Changing a nanobody against a DUF3224 domain-containing protein

The target was a DUF3224 domain-containing protein from Actinomycetota: MTTTRATFEIHLTPIPAGEIEGAIGRFDFTKTWSGGVEGTSRGLMLSGGDPTAGAAGYVAVEVVEATVDGRKGTFLLQQLGTMGTDGQRLDYVVVPGSGTADLTGLTGAVALSVEDGRHEVELTYELP

The starting binder was this nanobody, numbered sequentially along its chain: QVQLVETGGGLVQPGGSLRLSCTASGFTFSSYSMYWVRQAPGKGLEWLSGISGSGSTTSYARSVKGRFTISRDNAKNTLYLQMNSLQPDDTAVYFCVKHDTSRPGQDFSFYWGQGTQVTVSS

Predicted structure:
């Protein structure tokens, strides 16, 4: 089990409301990763609730094309985020079986913190 | 306190050009994606363009791609929209918008400026 640190810059693109408008927000996003994870990712986010009122939730999936501690390939990450007035929870994990090339068999989880817009990541992972 | 102040709106003839500015304060400007959004009279909001905090990623709505250019000057805390080949249907209030990423799980929240009027007319 290996731990590495990274940061990313995220850019969200809101998608106009579709058949499920009014209740659910839709976003495309991109990330540029630096550090122990270095590369780019693209993903989709669906949200509900109002984060400015302190009660909201979201799911996201992204494809990452990167090196992880010098090993190159692609993998998927998935998120389930929940926010309430008393706190927040984030499950942010590698989708099992999604790794390719030098990242085949990758498993792991991401701890995320944000300070003044900067997304700081600690990836804890295993490779066979 | 986050503040976004748009300037540079006004009256312009069809085919003309205009440059909007948005001066930002109360946050670390370079850490946040910024956007331009417009609302034409009697219409909904249209998200025109976005730019990442570093400026490395930009996006454009199909209606403005090739005519409008988003940019930022992180040393001056200023967001820009260069608008070329303006048409009457570009007439709208234009808003400067900040991505609000103050906590994990808030990446879908935004802060809005007050807007500036752009009128394209003969």
């Amino acid at each position: 089990m290996t731990t590495t640190r990274a940061t990313f810059e995220i850019h969200l693109t809101p998608i106009p409301a579709g058949e499920i408008e009014g209740a659910i927000g839709r976003f495309d996003f991109t990330k540029t990763w630096s550090g122990g994870v270095e590369g780019t990712s693209r993903g989709l986010m669906l949200s509900g609730g109002d984060p400015t009122a302190g009660a909201a939730g979201y799911v996201a999936v992204e494809v990452v094309e990167a090196t992880v501690d010098g090993r190159k390939g692609t993998f998927l990450l998935q998120q389930l985020g929940t926010m309430g007035t008393d706190g927040q929870r984030l499950d942010y994990v590698v989708v099992p079986g999604s790794g390719t090339a030098d990242l085949t068999g990758l498993t792991g989880a991401v701890a995320l913190s944000v300070e003044d817009g900067r997304h700081e990541v600690e990836l804890t992972y295993e490779l066979p | 306190q986050v503040q976004l102040v748009e300037t540079g709106g006004g009256l312009v003839q069809p085919g003309g050009s205009l440059r909007l500015s948005c001066t930002a304060s109360g946050f670390t400007f370079s850490s946040y994606s910024m956007y331009w959004v417009r609302q034409a009279p009697g219409k909904g909001l249209e998200w025109l363009s976005g730019i990442s905090g570093s400026g490395s990623t930009t996006s454009y709505a199909r209606s403005v791609k090739g005519r409008f250019t988003i940019s930022r000057d992180n040393a001056k805390n200023t967001l820009y929209l260069q608008m070329n080949s303006l048409q009457p249907d570009d007439t709208a209030v234009y808003f400067c918008v900040k991505h609000d990423t103050s906590r994990p799980g808030q990446d879908f929240s935004f802060y809005w400026g007050q807007g500036t009027q752009v009128t394209v007319s003969s």

All the structures and binding effects described here were computed, and none is an experimental result.

The first trial changed the binder's isoleucine 51 to leucine in CDR2 and arginine 103 to glycine in CDR3. Ile51 had grazed target His11, and Arg103 had grazed target Gln88 and Val114. The model predicted improved binding, and the pair became the running best. Leu51 and Gly103 made only faint contact with target His11 and Val114, respectively, so the contacts did not explain the gain.

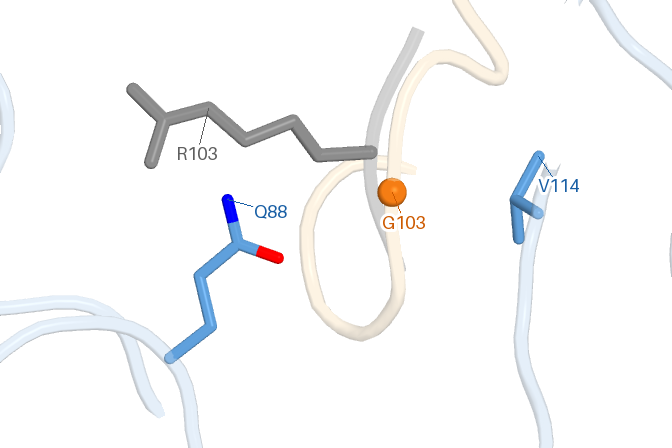
Binder arginine 103 to glycine, with the old residue in gray, the new in orange, and target Gln88 and Val114 in blue. Dashes in these pictures mark polar contacts in a single prediction; a bond that most other predictions lack is treated as absent in the text.

The second trial changed phenylalanine 110 to threonine in CDR3, where the ring had rested on target Phe27. With this change applied, binding was expected to go down, and it was set aside. Thr110 found no lasting contact, the binder shifted, and its His99 left target Leu12. A small polar side chain probably could not replace the packing between two aromatic rings.

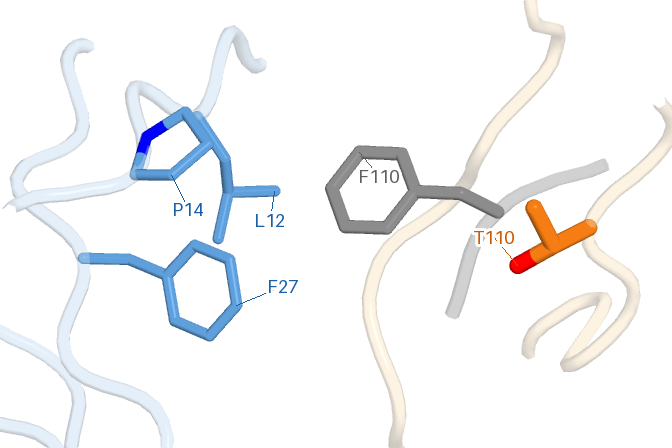
Binder phenylalanine 110 to threonine, with target Leu12, Pro14 and Phe27.

The third trial changed serine 59 to isoleucine in CDR2 and phenylalanine 108 to proline in CDR3. Ser59 had brushed target His11 and Thr13, while Phe108 had nestled among target Phe27, Met45, Ser47, Pro51, Ala56 and Tyr58. Introducing the pair greatly decreased predicted affinity, and neither was kept. The binder could no longer be placed reliably. Proline may have emptied a largely hydrophobic pocket and bent the loop, though its effect could not be separated from that of Ile59.

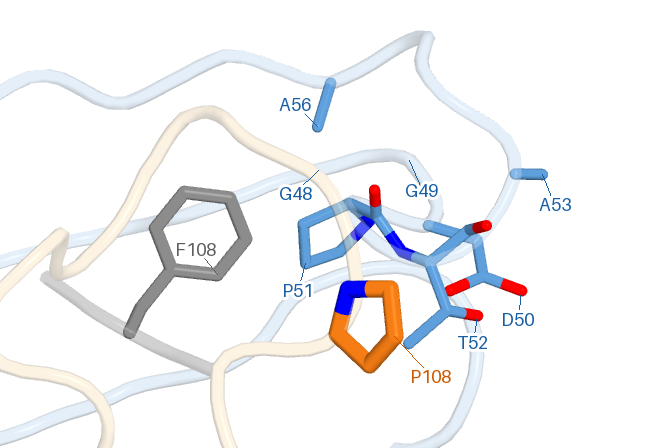
Binder phenylalanine 108 to proline, laid onto the earlier design's pose, with target residues including Pro51 and Ala56.

The fourth trial changed serine 31 to arginine in CDR1 and threonine 101 to serine in CDR3. Ser31 had hydrogen-bonded to the backbone of target Asp116, and Thr101 had leaned on target His119. The model indicated greatly improved binding, and both changes entered the running best. Arg31 kept the backbone bond, added a salt bridge to target Asp116 and lay against target Gly117 and Arg118, while Ser101 made only light contacts. A long, positive side chain plausibly suited this acidic spot, but this trial alone could not assign the credit.

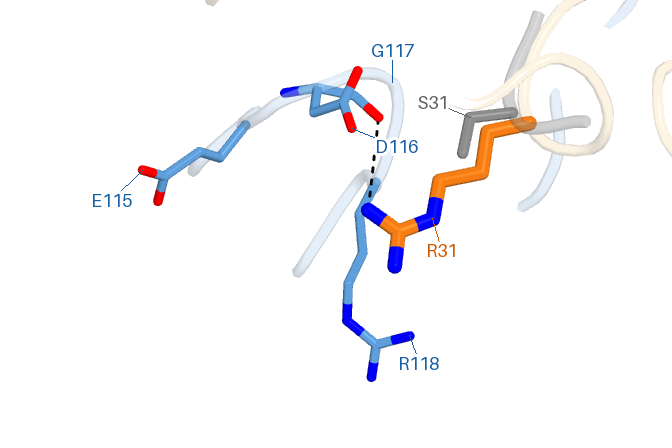
Binder serine 31 to arginine, with target Glu115, Asp116, Gly117 and Arg118.

Next door in CDR1, the fifth trial changed tyrosine 32 to lysine. The tyrosine had both packed against and hydrogen-bonded to target Asp116 and Gly117. With lysine in place, binding was predicted to fall sharply, so tyrosine stayed. Lys32 hardly reached those residues, and binder Arg31 lost its packing on target Gly117 and came close to the like-charged target Arg118. Positive charge was apparently no substitute for the ring and its hydroxyl.

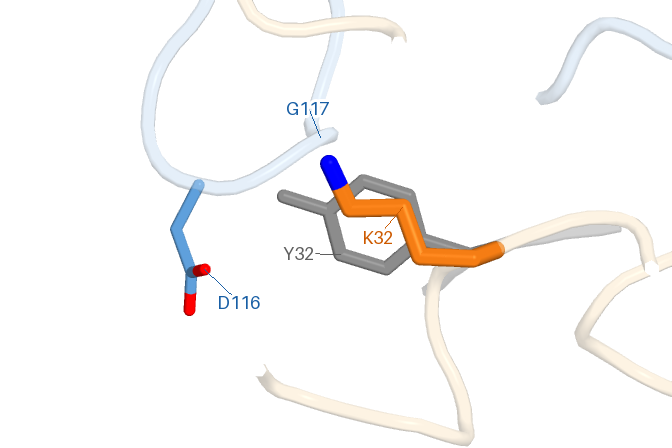
Binder tyrosine 32 to lysine, with target Asp116 and Gly117.

The sixth trial changed serine 54 to arginine in CDR2 and aspartate 107 to glycine in CDR3. Ser54 had hydrogen-bonded to target Glu9 through both backbone and side chain, and Asp107 had skimmed target Ile10, Leu12, Met45 and His119. Introducing the pair left computed affinity about the same, and the running best stood. Arg54 kept the backbone bond, but its side chain merely packed against Glu9. Binder Gly53 gained a backbone bond to that glutamate, and binder Pro104 moved from target Val114 to Ala56 and Tyr58. Gains and losses may have cancelled.

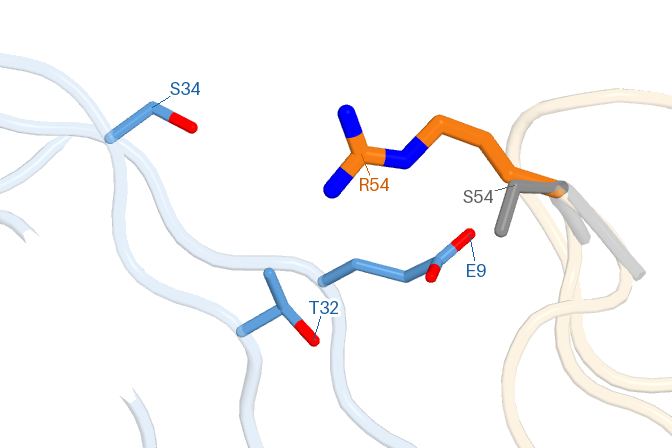
Binder serine 54 to arginine, with target Glu9, Thr32 and Ser34.

The seventh trial changed the binder's own phenylalanine 27 to histidine, at a CDR1 position in slight contact with target Asp116. The model reported impaired binding, and the change was dropped. His27 touched Asp116 just as lightly, so the contacts offered no explanation. Perhaps the more hydrophobic ring had supported CDR1 from within.

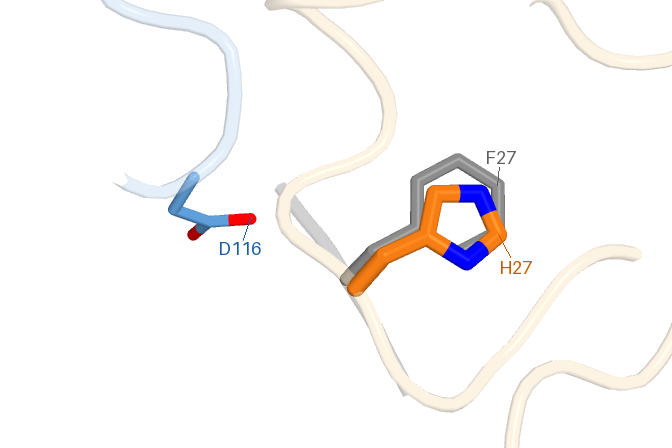
Binder phenylalanine 27 to histidine, with target Asp116.

The eighth trial changed serine 101 to threonine and glycine 103 to lysine in CDR3. Both old residues had grazed target Val114, and Ser101 had also brushed target Gly117 and His119. With both applied, binding was expected to go down, and neither was carried forward. Thr101 regained its packing on target His119, Lys103 lightly met target Gln88 and Val114, and binder Pro104 picked up target Ser113. The added contacts did not account for the loss, although this stretch of loop may have preferred small residues.

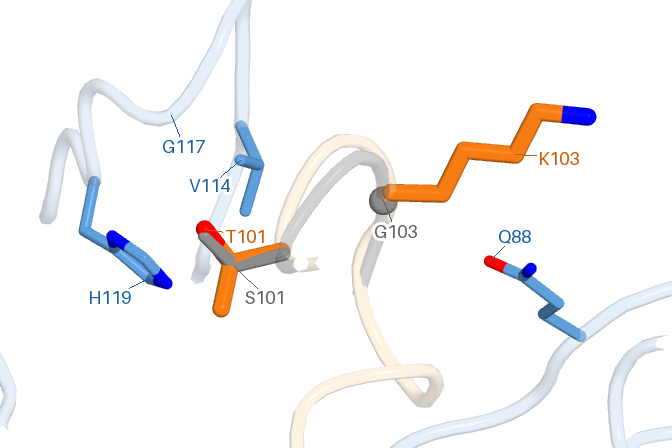
Binder serine 101 to threonine and glycine 103 to lysine, with target Gln88, Val114, Gly117 and His119.

The ninth trial changed arginine 31 to serine in CDR1, where the arginine had engaged target Asp116, Gly117 and Arg118. Introducing serine greatly decreased predicted affinity, so arginine remained. Ser31 only brushed target Asp116 and Gly117, and binder Pro104 lost its packing on target Val114. Because Ser101 was still present, this trial isolated position 31 and suggested that arginine's reach and charge had supplied much of the fourth trial's gain.

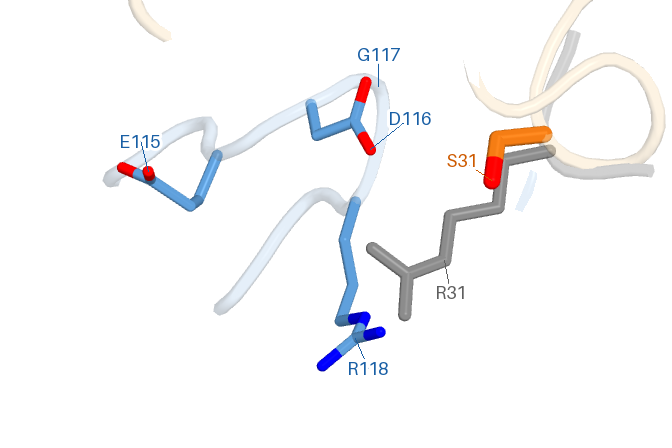
Binder arginine 31 to serine, with target Glu115, Asp116, Gly117 and Arg118.

The tenth trial changed serine 102 to arginine in CDR3, where the serine had made glancing contact with target Val114. The model predicted improved binding, and Arg102 joined the running best. The arginine itself only skimmed target Pro51 and Thr52. However, binder Pro104 moved from target Val114 to Gln88, and binder Gln106 gained packing against target Ile10 and Phe29. The benefit was therefore probably indirect, coming from a resettled loop.

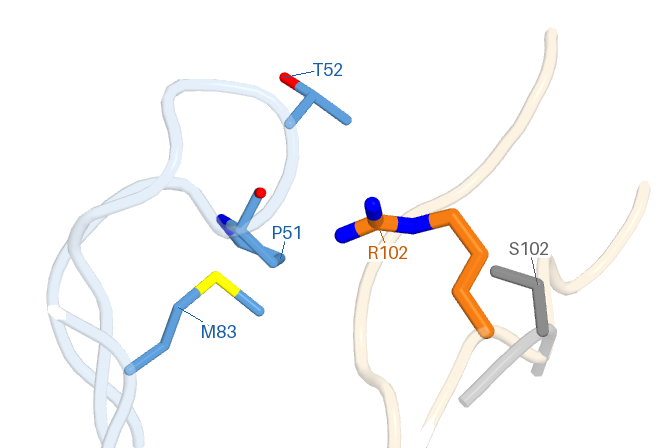
Binder serine 102 to arginine, with target Pro51, Thr52 and Met83.

The eleventh trial changed tyrosine 35 to aspartate in CDR1 and phenylalanine 108 to tyrosine in CDR3. Tyr35 had lain across target His11 and Leu12, bonding to the Leu12 backbone, and Phe108 had filled the pocket around target Phe27, Met45 and Tyr58. With these applied, binding was predicted to drop steeply, and both were discarded. No dependable arrangement of the complex emerged. Replacing a ring with a charge, pushing a hydroxyl into a greasy pocket, or both could have been responsible.

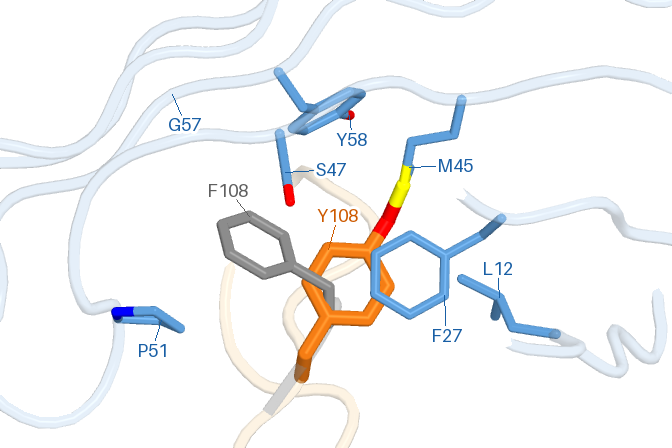
Binder phenylalanine 108 to tyrosine, with target residues including Phe27, Met45, Pro51 and Tyr58.

The twelfth trial changed arginine 102 to leucine, at the CDR3 position bordering target Pro51 and Thr52. Introducing leucine decreased modelled affinity, and arginine was retained. Leu102 had no consistent partner. Binder Pro104 traded target Gln88 for Leu112, binder Gln106 traded target Ile10 for Pro51 and Met83, and binder His99 lost target Leu12. Again, position 102 seemed to act through the seating of its neighbours.

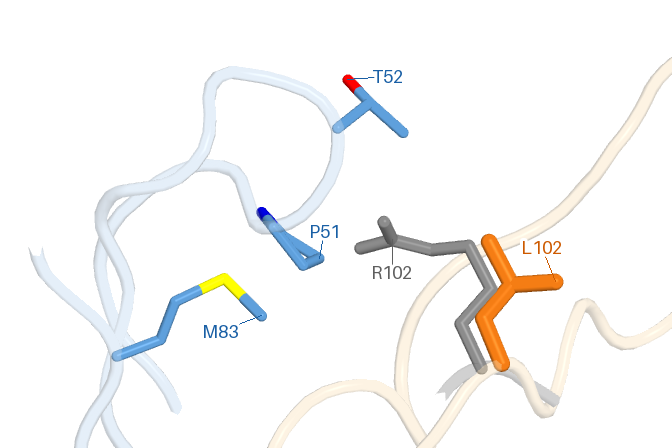
Binder arginine 102 to leucine, with target Pro51, Thr52 and Met83.

The thirteenth trial changed serine 54 to lysine in CDR2, where both backbone and hydroxyl had bonded to target Glu9. The model indicated impaired binding, and serine stayed. Like arginine before it, Lys54 kept the backbone bond and lay against Glu9 without forming a salt bridge. Binder Ser52 lost its bond to that glutamate, although binder Gly53 gained one. Short hydroxyl side chains probably fitted here more precisely than a long, flexible cation.

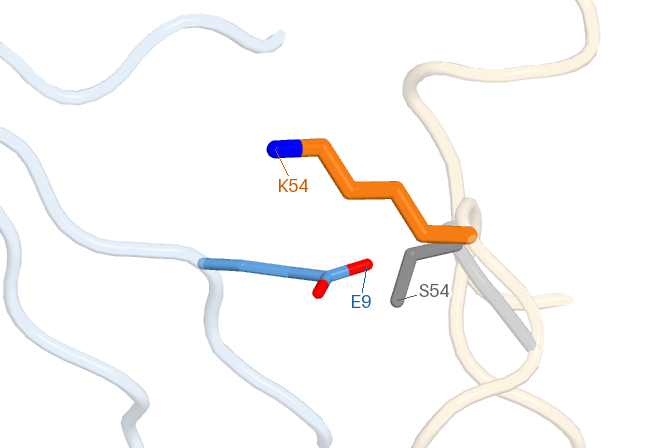
Binder serine 54 to lysine, with target Glu9.

The fourteenth trial changed arginine 31 to aspartate in CDR1 and glutamine 106 to histidine in CDR3. Arg31 had held the target from Asp116 to Arg118. Gln106 had packed among target Ile10, Phe29, Met45 and Tyr58, with hydrogen bonds to target Lys31, Gln79 and Tyr58. Introducing the pair greatly decreased predicted affinity, and both were rejected. The modelled complex was too uncertain to read. Asp31 may have repelled target Asp116, and a rigid histidine may have missed glutamine's bonding partners.

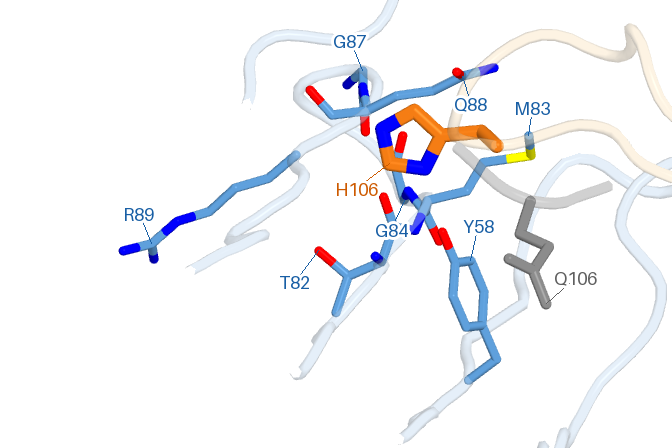
Binder glutamine 106 to histidine, laid onto the earlier design's pose, with target residues including Tyr58, Met83 and Gln88.

The fifteenth trial changed serine 54 to asparagine and serine 56 to proline. Both CDR2 serines had hydrogen-bonded to target Glu9. The model predicted severely impaired binding, leaving the running best as it was. There was no trustworthy placement to inspect, but removing both hydroxyls while constraining the backbone could have dismantled the hold on that glutamate.

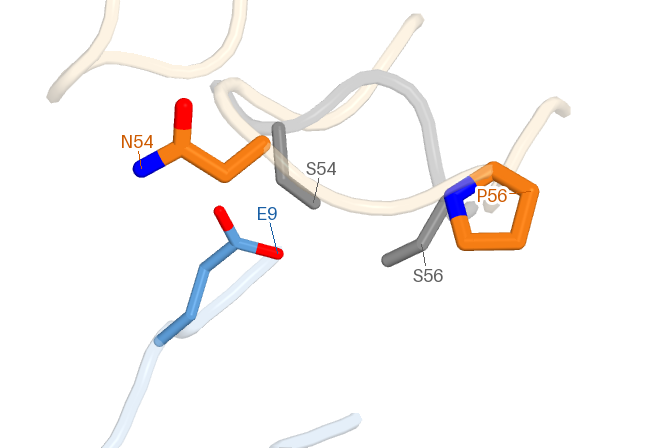
Binder serine 54 to asparagine and serine 56 to proline, laid onto the earlier design's pose, with target Glu9.

The sixteenth trial changed leucine 51 to phenylalanine in CDR2, where leucine had scarcely met target His11. With this applied, binding was expected to go down sharply, so leucine was kept. The binder found no convincing position on the target. So faint a contact could not explain that, but this side chain usually points into a nanobody's core, where a bulky ring may have distorted CDR2.

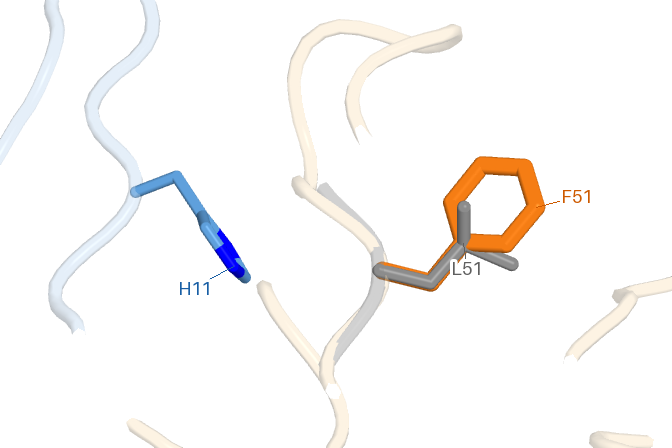
Binder leucine 51 to phenylalanine, laid onto the earlier design's pose, with target His11.

The seventeenth trial changed serine 33 to threonine in CDR1 and phenylalanine 108 to isoleucine in CDR3. Ser33 had hydrogen-bonded to target His11 and the backbone of target Ile10, while Phe108 had occupied its pocket by target Phe27, Met45 and Tyr58. Introducing the pair greatly decreased computed affinity, and neither was adopted. The new contacts could not be established. Threonine's extra methyl may have crowded the target strand, or isoleucine may have fitted poorly where a flat ring had been.

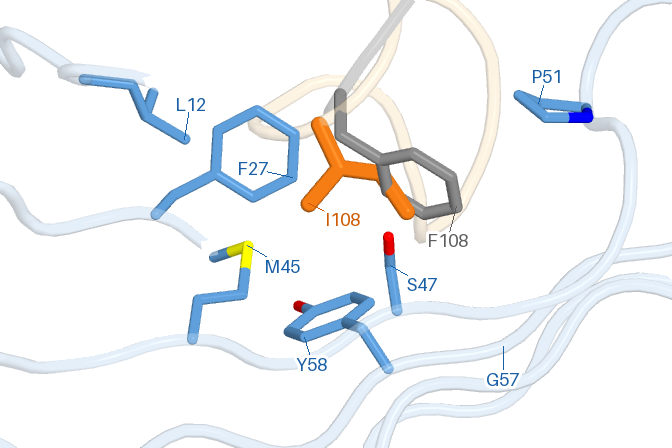
Binder phenylalanine 108 to isoleucine, with target residues including Phe27, Met45, Pro51 and Tyr58.

The overall best was thus the design from the tenth trial. It carried isoleucine 51 to leucine, arginine 103 to glycine, serine 31 to arginine, threonine 101 to serine and serine 102 to arginine. Its interface was modelled with confidence, and it was predicted to bind far better than the starting nanobody.

Its sequence was: QVQLVETGGGLVQPGGSLRLSCTASGFTFSRYSMYWVRQAPGKGLEWLSGLSGSGSTTSYARSVKGRFTISRDNAKNTLYLQMNSLQPDDTAVYFCVKHDSRGPGQDFSFYWGQGTQVTVSS

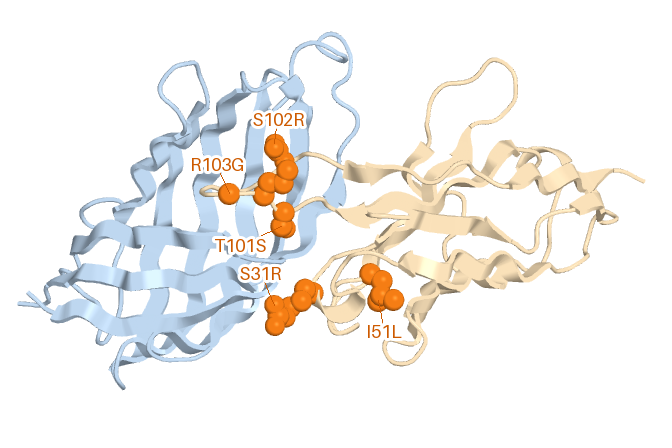
The whole final complex, with the target in pale blue, the binder in pale orange, and side chains that differ from the start as orange spheres.

So what did this target want from a binder? At the target's Asp116 loop, the predictions favored arginine at binder position 31 and tyrosine at 32. In the final model Arg31 kept its packing and backbone bond but not its salt bridge, so reach may have mattered as much as charge. Along the target strand from Glu9 to Pro14, the favored binder offered small hydroxyl side chains at 33, 52, 54 and 56, with aromatic packing from Tyr35 and framework Trp47.

In CDR3, the predictions favored Phe110 against target Pro14 and Phe27, Phe108 in the hydrophobic pocket, and Gln106 both packing and hydrogen-bonding, although binder positions 33, 35, 56, 106 and 108 were only ever changed in pairs. They also favored Arg102 flanked by small residues, apparently to seat the loop. They argued against removing the interface's aromatic rings, putting proline at contact positions, adding bulk at binder position 51, or trading a well-placed hydrogen bond for lysine simply because an acidic target residue lay nearby.